Student: The target is an MbcA/ParS/Xre antitoxin family protein from Sphingomonas.

Target sequence: MKNTKHDAANVLSMVQPRFGSAERARIWYEEELIPGFDKRTARQMIHEGRGAEVLDYLAAIDSGIYA

Starting minibinder: SSNSEKIIKELQKELREKVAKELEKVLKAIQKIIKEAEEEIKKEGGKNKKEIEKEAKRKIERNLGYVQYNVLSLIAQFEQKVKKALQ

Modelled complex:
């Protein structure tokens, strides 16, 4: 379970600059269901061992390319 | 104050324009996904229609996630700028 804490820190550090605050980043991380991830939040994905998928997803967003 | 009102009006315009741009991008991406799925179905004579449609739906949902994230982040940035303007 060390990987879930490491993945959580990585995800939060990636989203915090976009949201401008740790509070808004944590709300997204814990509460927003991600379309395309079977009604899961980023936190749920990480705790199910799917943290790599969340990190890939965020990298795709940061590339600025839809599709 | 009058100065704060002008700044907030400019911030609202900026947010509106940025959100509209993100929506235009996602609509173009969705149109492309639909067009490619239709072409693939034609190419295979309808043999894998259901699986092709399922994959297109998955791609559309992924792009909806991208626009959700980007719009939420634009709103958060707008809130920060408004708070600063009201100091």

All structures and binding effects here are computed rather than measured, so they may be mistaken.

What happens with Gly65 to Met in the binder's second helix? The glycine's backbone hydrogen-bonds to target Tyr57.

Tutor: That is predicted to be damaging, so the starting design remains the baseline. The mutant has no reliably modelled binding position. Perhaps the helix lies too close to the target here to admit a side chain.

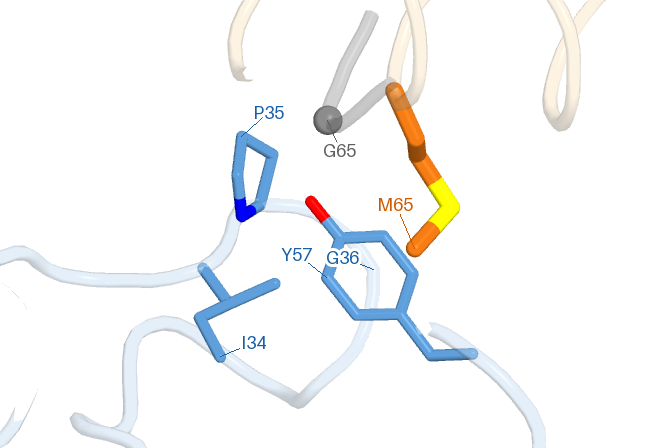
Binder Gly65 to Met, with the old residue in gray, the new one in orange, and target Ile34, Pro35, Gly36 and Tyr57 in blue. Each close-up shows one of several predicted models, with close polar atoms joined by dashes; some don't hold up in repeat predictions, and the text doesn't count them.

Student: And Ser73 to Ala? This binder serine hydrogen-bonds to target Arg18 and rests against both Arg18 and Phe19.

Tutor: The substitution is predicted to be advantageous, and the mutant becomes the baseline. Alanine still touches both target residues without the hydrogen bond. The hydroxyl may not have repaid the cost of leaving water, and alanine also favors a helix.

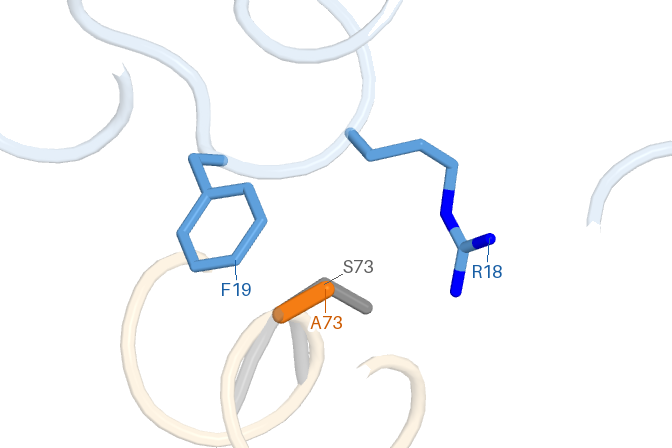
Binder Ser73 to Ala, beside target Arg18 and Phe19.

Student: What about Asn63 to His? The binder's asparagine lies against target Tyr66 and hydrogen-bonds to the backbone of target Ala67.

Tutor: It is predicted to be damaging, so asparagine stays. Histidine only grazes those residues, and binder Glu22 and Ala29 lose their contacts with target Tyr66. The bulkier ring probably disturbs the fit around that tyrosine.

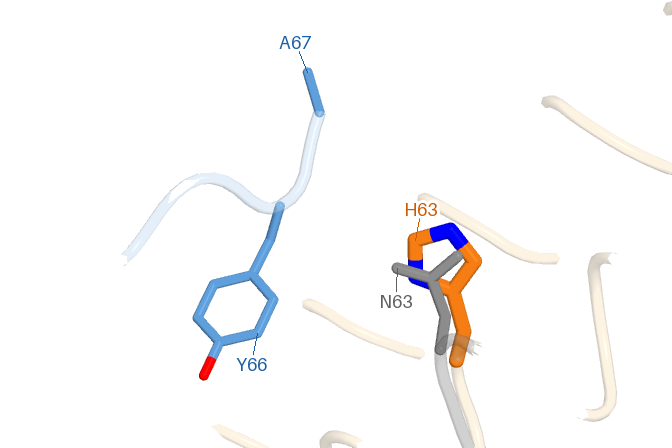
Binder Asn63 to His, with target Tyr66 and Ala67.

Student: In the binder's first helix, Lys25 also leans on target Tyr66. How does Lys25 to Gln fare?

Tutor: It is predicted to be tolerated, with no real change, and is not kept. Glutamine touches the same tyrosine, while binder Glu61 gains contact with target Gly36. The lysine's charge seems dispensable.

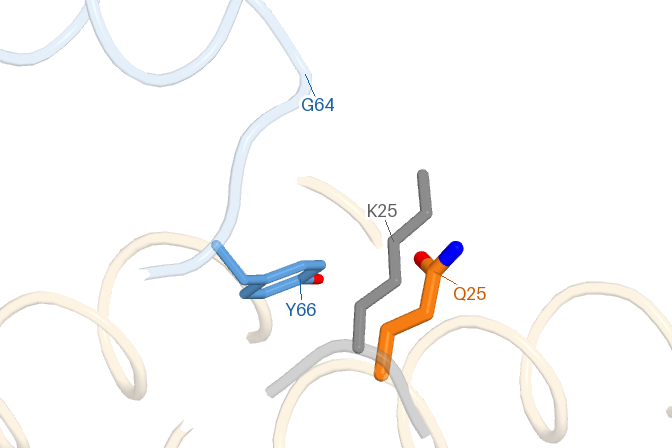
Binder Lys25 to Gln, near target Gly64 and Tyr66.

Student: Binder Asn70 hydrogen-bonds to target Arg18 and Tyr66. What does Asn70 to Tyr do?

Tutor: The predicted effect is damaging, and the baseline stands. The new ring contacts target Arg18, Ile61 and Tyr66 and hydrogen-bonds to the Ile61 backbone, and binder Glu61 again meets target Gly36. These additions apparently cannot replace the compact polar bridge that asparagine makes between two target residues.

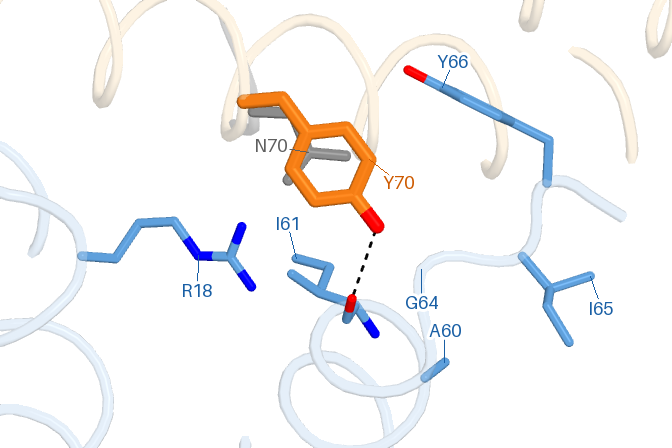
Binder Asn70 to Tyr, among target residues including Arg18, Ile61 and Tyr66.

Student: Back at the binder glycine whose backbone bonds to target Tyr57, what about Gly65 to Gln?

Tutor: This is predicted to be severely damaging, so glycine remains. No dependable arrangement of the complex emerges. Since both oily methionine and polar glutamine do harm, lack of room is a likelier cause than polarity.

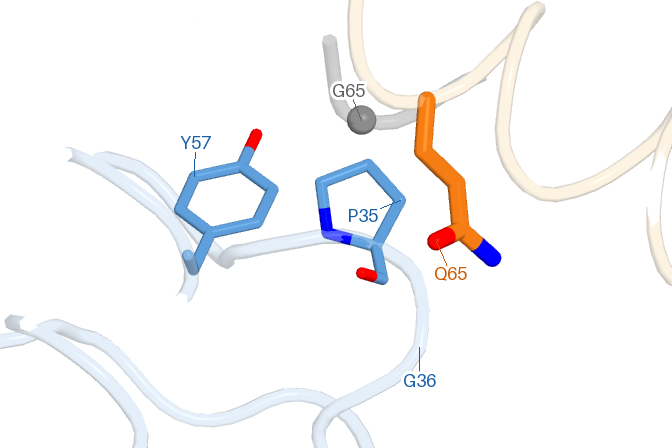
Binder Gly65 to Gln, with target Pro35, Gly36 and Tyr57.

Student: One mutant combines Tyr69 to Phe with Glu79 to Leu. Binder Tyr69 sits among target Val15, Arg18, Phe19, Trp28, Leu58 and Ile61, and binder Glu79 forms a salt bridge with target Arg24. How does it do?

Tutor: The pair is predicted to be tolerated, about level with the baseline, and is not adopted. Phenylalanine keeps the same neighbors. Leucine loses the salt bridge and hardly reaches target Arg24, which also loses contact with binder Ala76. Both substitutions could be neutral, or their effects could cancel.

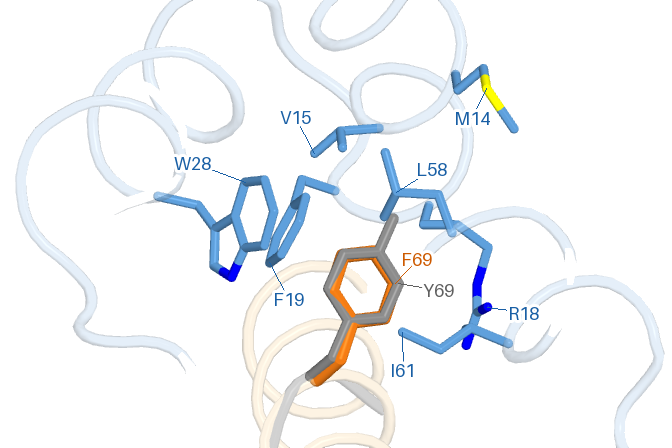
Binder Tyr69 to Phe, among target residues including Val15, Phe19, Trp28 and Leu58.

Student: Suppose Tyr69 to Phe, in that same pocket, comes with Ala76 to Gly. The binder's alanine touches target Phe19 and Arg24.

Tutor: Together they are predicted to be advantageous, and both join Ala73 in the baseline. Phenylalanine retains the pocket contacts, while glycine only brushes target Phe19 and Arg24. Binder Gln77 gains a hydrogen bond to the backbone of target Pro17, and binder Ala73 loses touch with target Phe19. A ring without a hydroxyl may suit the largely oily pocket, and glycine may let the helix settle differently, but neither can be credited alone.

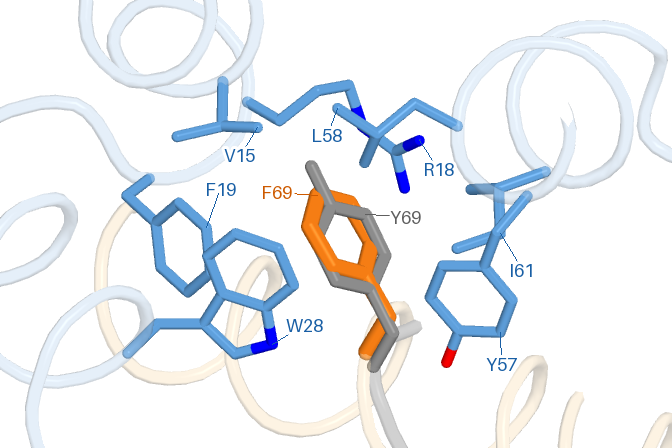
Binder Tyr69 to Phe, with target Val15, Arg18, Phe19, Trp28, Tyr57, Leu58 and Ile61.

Student: Binder Arg62 has no consistent contact with the target. What comes of Arg62 to Phe?

Tutor: It is predicted to be tolerated without benefit, so arginine stays. The ring reaches target Gly36, Phe37 and Tyr57, but binder Gln68, Leu72 and Gln77 lose contacts with target Pro35, Phe19 and Pro17, respectively. The gains and losses may offset each other.

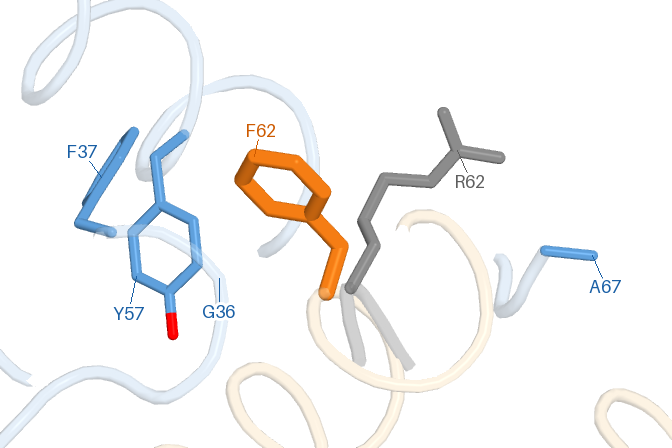
Binder Arg62 to Phe, near target Gly36, Phe37, Tyr57 and Ala67.

Student: And Gly76 to Glu, where the binder now just skims target Phe19 and Arg24?

Tutor: That mutant is set aside, as the change is predicted to be strongly damaging. Glutamate forms a salt bridge with target Arg24, and other new contacts include one between binder Arg58 and target Asp38. However, binder Gln68 loses its hold on target Leu33 and Pro35, and binder Leu72 leaves target Glu32. Accommodating the longer side chain probably shifts the helix, at a cost the new contacts cannot cover.

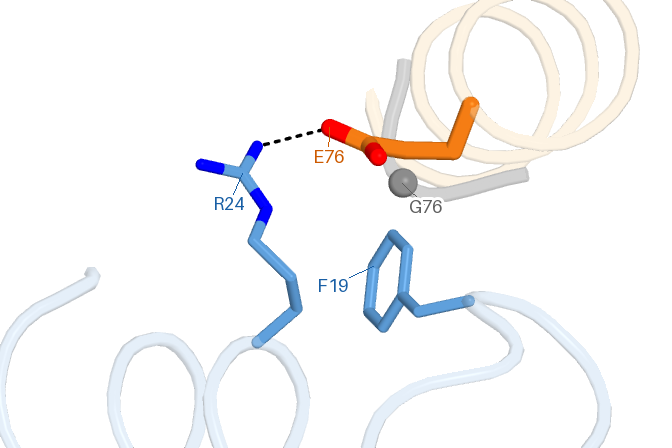
Binder Gly76 to Glu, beside target Phe19 and Arg24.

Student: What about Tyr66 to Glu together with Gly76 to Ile? The binder's own Tyr66 lies against target Tyr57, Ala60, Ile61 and Tyr66, while the glycine grazes target Phe19 and Arg24.

Tutor: The combination is predicted to be severely damaging, and neither is kept. The binder cannot be placed on the target with confidence. Charge on an oily patch, branched bulk in a tight spot, or both could be responsible.

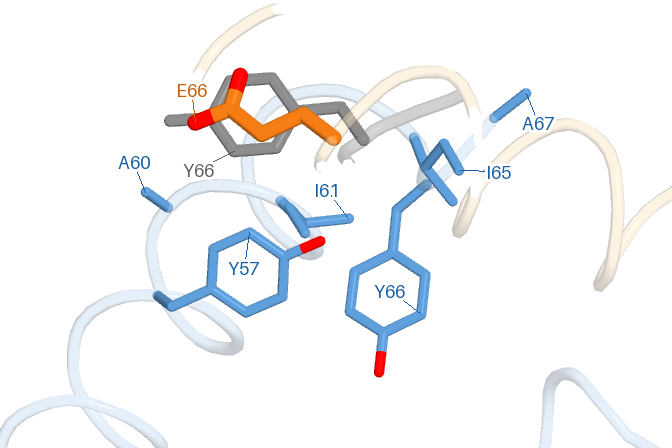
Binder Tyr66 to Glu, among target residues including Tyr57, Ala60, Ile61 and Tyr66.

Student: Binder Phe69 occupies the pocket of target Val15, Arg18, Phe19, Trp28, Leu58 and Ile61. How about Phe69 to Met?

Tutor: Methionine is predicted to be highly damaging, so the ring stays. Contacts with target Arg18 and Leu58 disappear, as do binder Gln77's bond to target Pro17 and binder Gln80's contact with target Gly20. Being hydrophobic seems insufficient here: a broad, rigid ring probably fills the pocket better than a flexible chain.

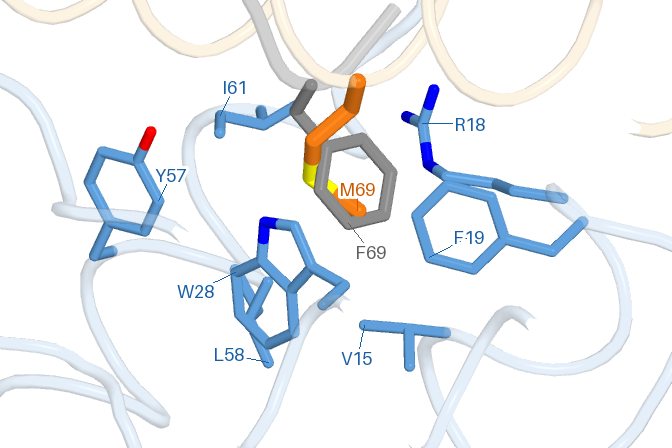
Binder Phe69 to Met, among target residues including Arg18, Phe19, Trp28 and Leu58.

Student: Another mutant pairs Ala29 to Val with Glu61 to His. In the baseline, binder Ala29 touches target Tyr66, and binder Glu61 touches target Gly36. What is the result?

Tutor: These are predicted to be very damaging together, and the baseline holds. Valine still meets the tyrosine, histidine scarcely reaches target Pro35 and Gly36, and binder Lys25 gains a hydrogen bond to the backbone of target Gly64. Such modest changes do not explain so large an effect or show which substitution causes it.

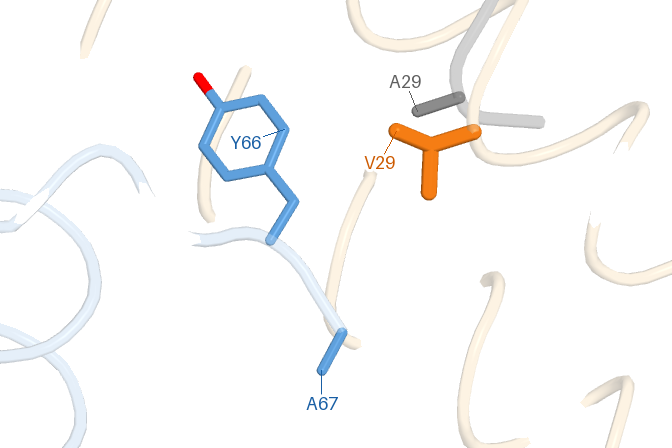
Binder Ala29 to Val, with target Tyr66 and Ala67.

Student: Binder Glu22, in the first helix, hydrogen-bonds to target Tyr66. What follows from Glu22 to Leu?

Tutor: Leucine is predicted to be damaging and is not retained. It makes no lasting target contact, although binder Asn63 gains a bond to the backbone of target Tyr66. The likely cost is losing a polar partner for that tyrosine's hydroxyl.

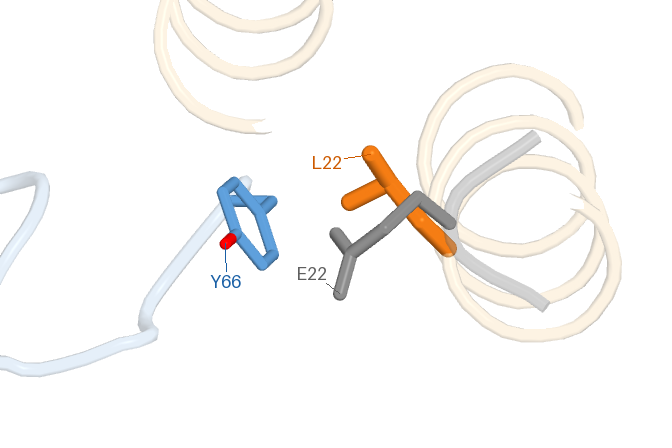
Binder Glu22 to Leu, beside target Tyr66.

Student: And Lys25 to Arg, where the binder's lysine rests on that same target tyrosine?

Tutor: The swap is predicted to be tolerated, making little difference, so lysine remains. Arginine keeps the contact and adds a hydrogen bond to the backbone of target Gly64. With lysine, glutamine and arginine all comparable, a long side chain lying against the ring may be enough.

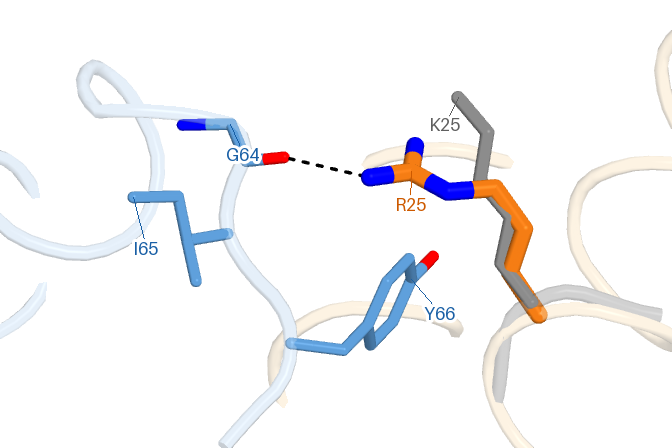
Binder Lys25 to Arg, near target Gly64, Ile65 and Tyr66.

Student: What does Glu79 to Asp do, given the binder glutamate's salt bridge with target Arg24?

Tutor: Aspartate is predicted to be tolerated, with essentially no change, and is not carried forward. It keeps the salt bridge and lies against the arginine, whose flexibility probably accommodates the shorter acid.

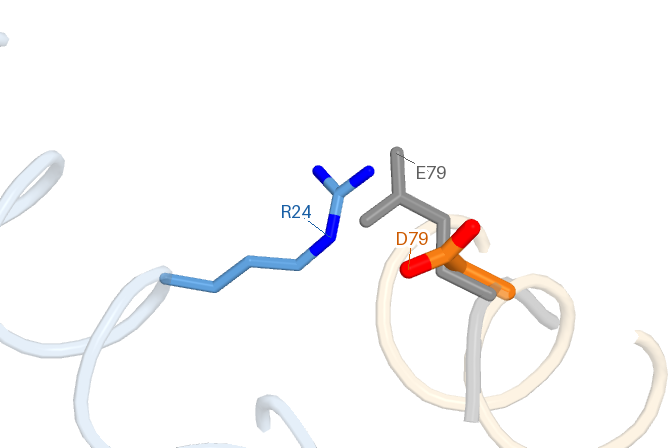
Binder Glu79 to Asp, with target Arg24.

Student: How does binder Tyr66 to Glu fare alone? That is the ring touching target Tyr57, Ala60, Ile61 and Tyr66.

Tutor: It is predicted to be severely damaging, so tyrosine stays. Again there is no trustworthy model of the complex, so this substitution is enough to do harm without isoleucine at binder position 76. A charged carboxylate is probably a poor replacement for a ring covering aromatic and aliphatic side chains.

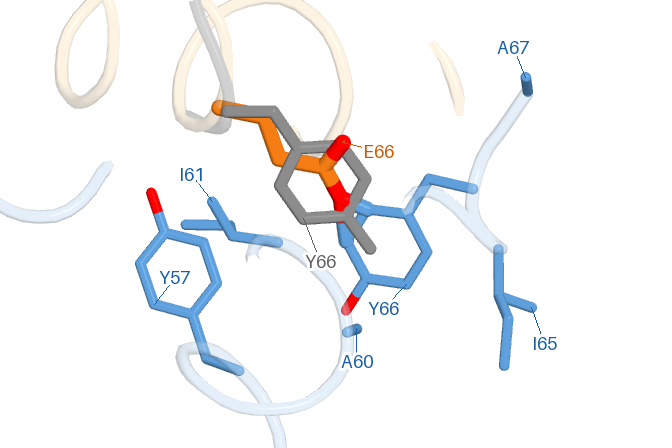
Binder Tyr66 to Glu, with target Tyr57, Ala60, Ile61, Ile65, Tyr66 and Ala67.

Student: Binder Ile75 makes only glancing contact with target Arg24. What about Ile75 to Leu?

Tutor: This is predicted to be tolerated, neither gaining nor losing much, and the baseline is unchanged. Leucine has no regular target contact, which suggests that the position is peripheral.

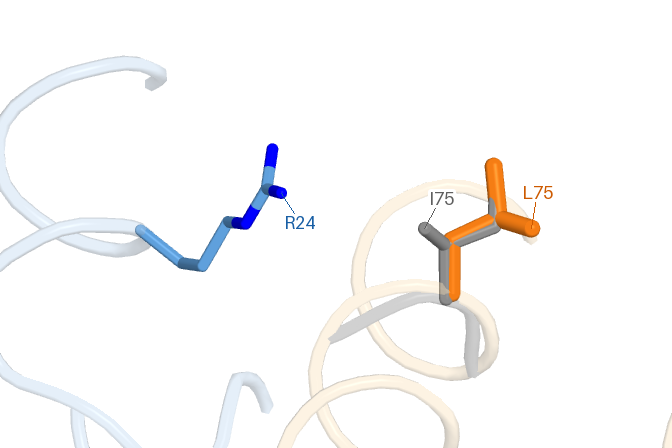
Binder Ile75 to Leu, near target Arg24.

Student: Which design comes out best overall?

Tutor: The one carrying Ser73 to Ala, Tyr69 to Phe and Ala76 to Gly. Together these are predicted to be strongly advantageous over the start, and the interface is modelled with confidence.

Final sequence: SSNSEKIIKELQKELREKVAKELEKVLKAIQKIIKEAEEEIKKEGGKNKKEIEKEAKRKIERNLGYVQFNVLALIGQFEQKVKKALQ

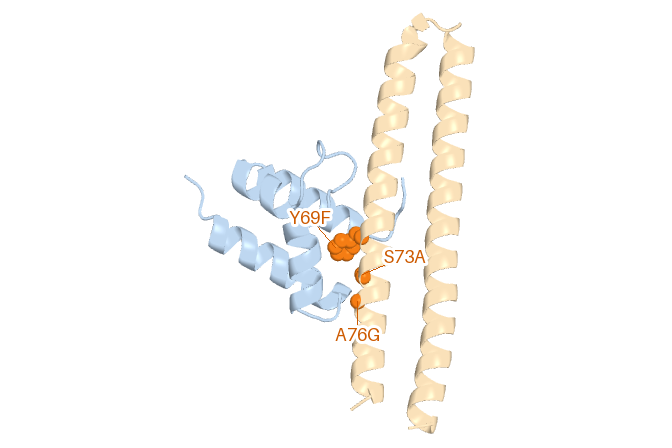
The whole final complex, with the target in pale blue, the binder in pale orange, and side chains that differ from the start as orange spheres.

Student: So what does this target want from a binder?

Tutor: The predictions favor a helix presenting aromatic rings at binder positions 66 and 69: tyrosine over target Tyr57, Ala60, Ile61 and Tyr66, and phenylalanine in the pocket around target Phe19 and Trp28. Along the same face they favor small residues, with glycine at 65, alanine at 73 and glycine at 76, although the last shows its benefit only alongside Phe69.

They also favor particular polar partners. Binder Glu22 bonds to target Tyr66, binder Asn63 to the backbone of target Ala67, and binder Asn70 bridges target Arg18 and Tyr66. Binder positions 25, 62, 75 and 79 look more forgiving, at least for the substitutions tried.

On the binder, the predictions argue against long side chains at 65, glutamate at 66 or 76, methionine at 69, leucine at 22, and rings in place of either interface asparagine. An extra hydrogen bond or salt bridge is not expected to strengthen binding if it unsettles the fit around it.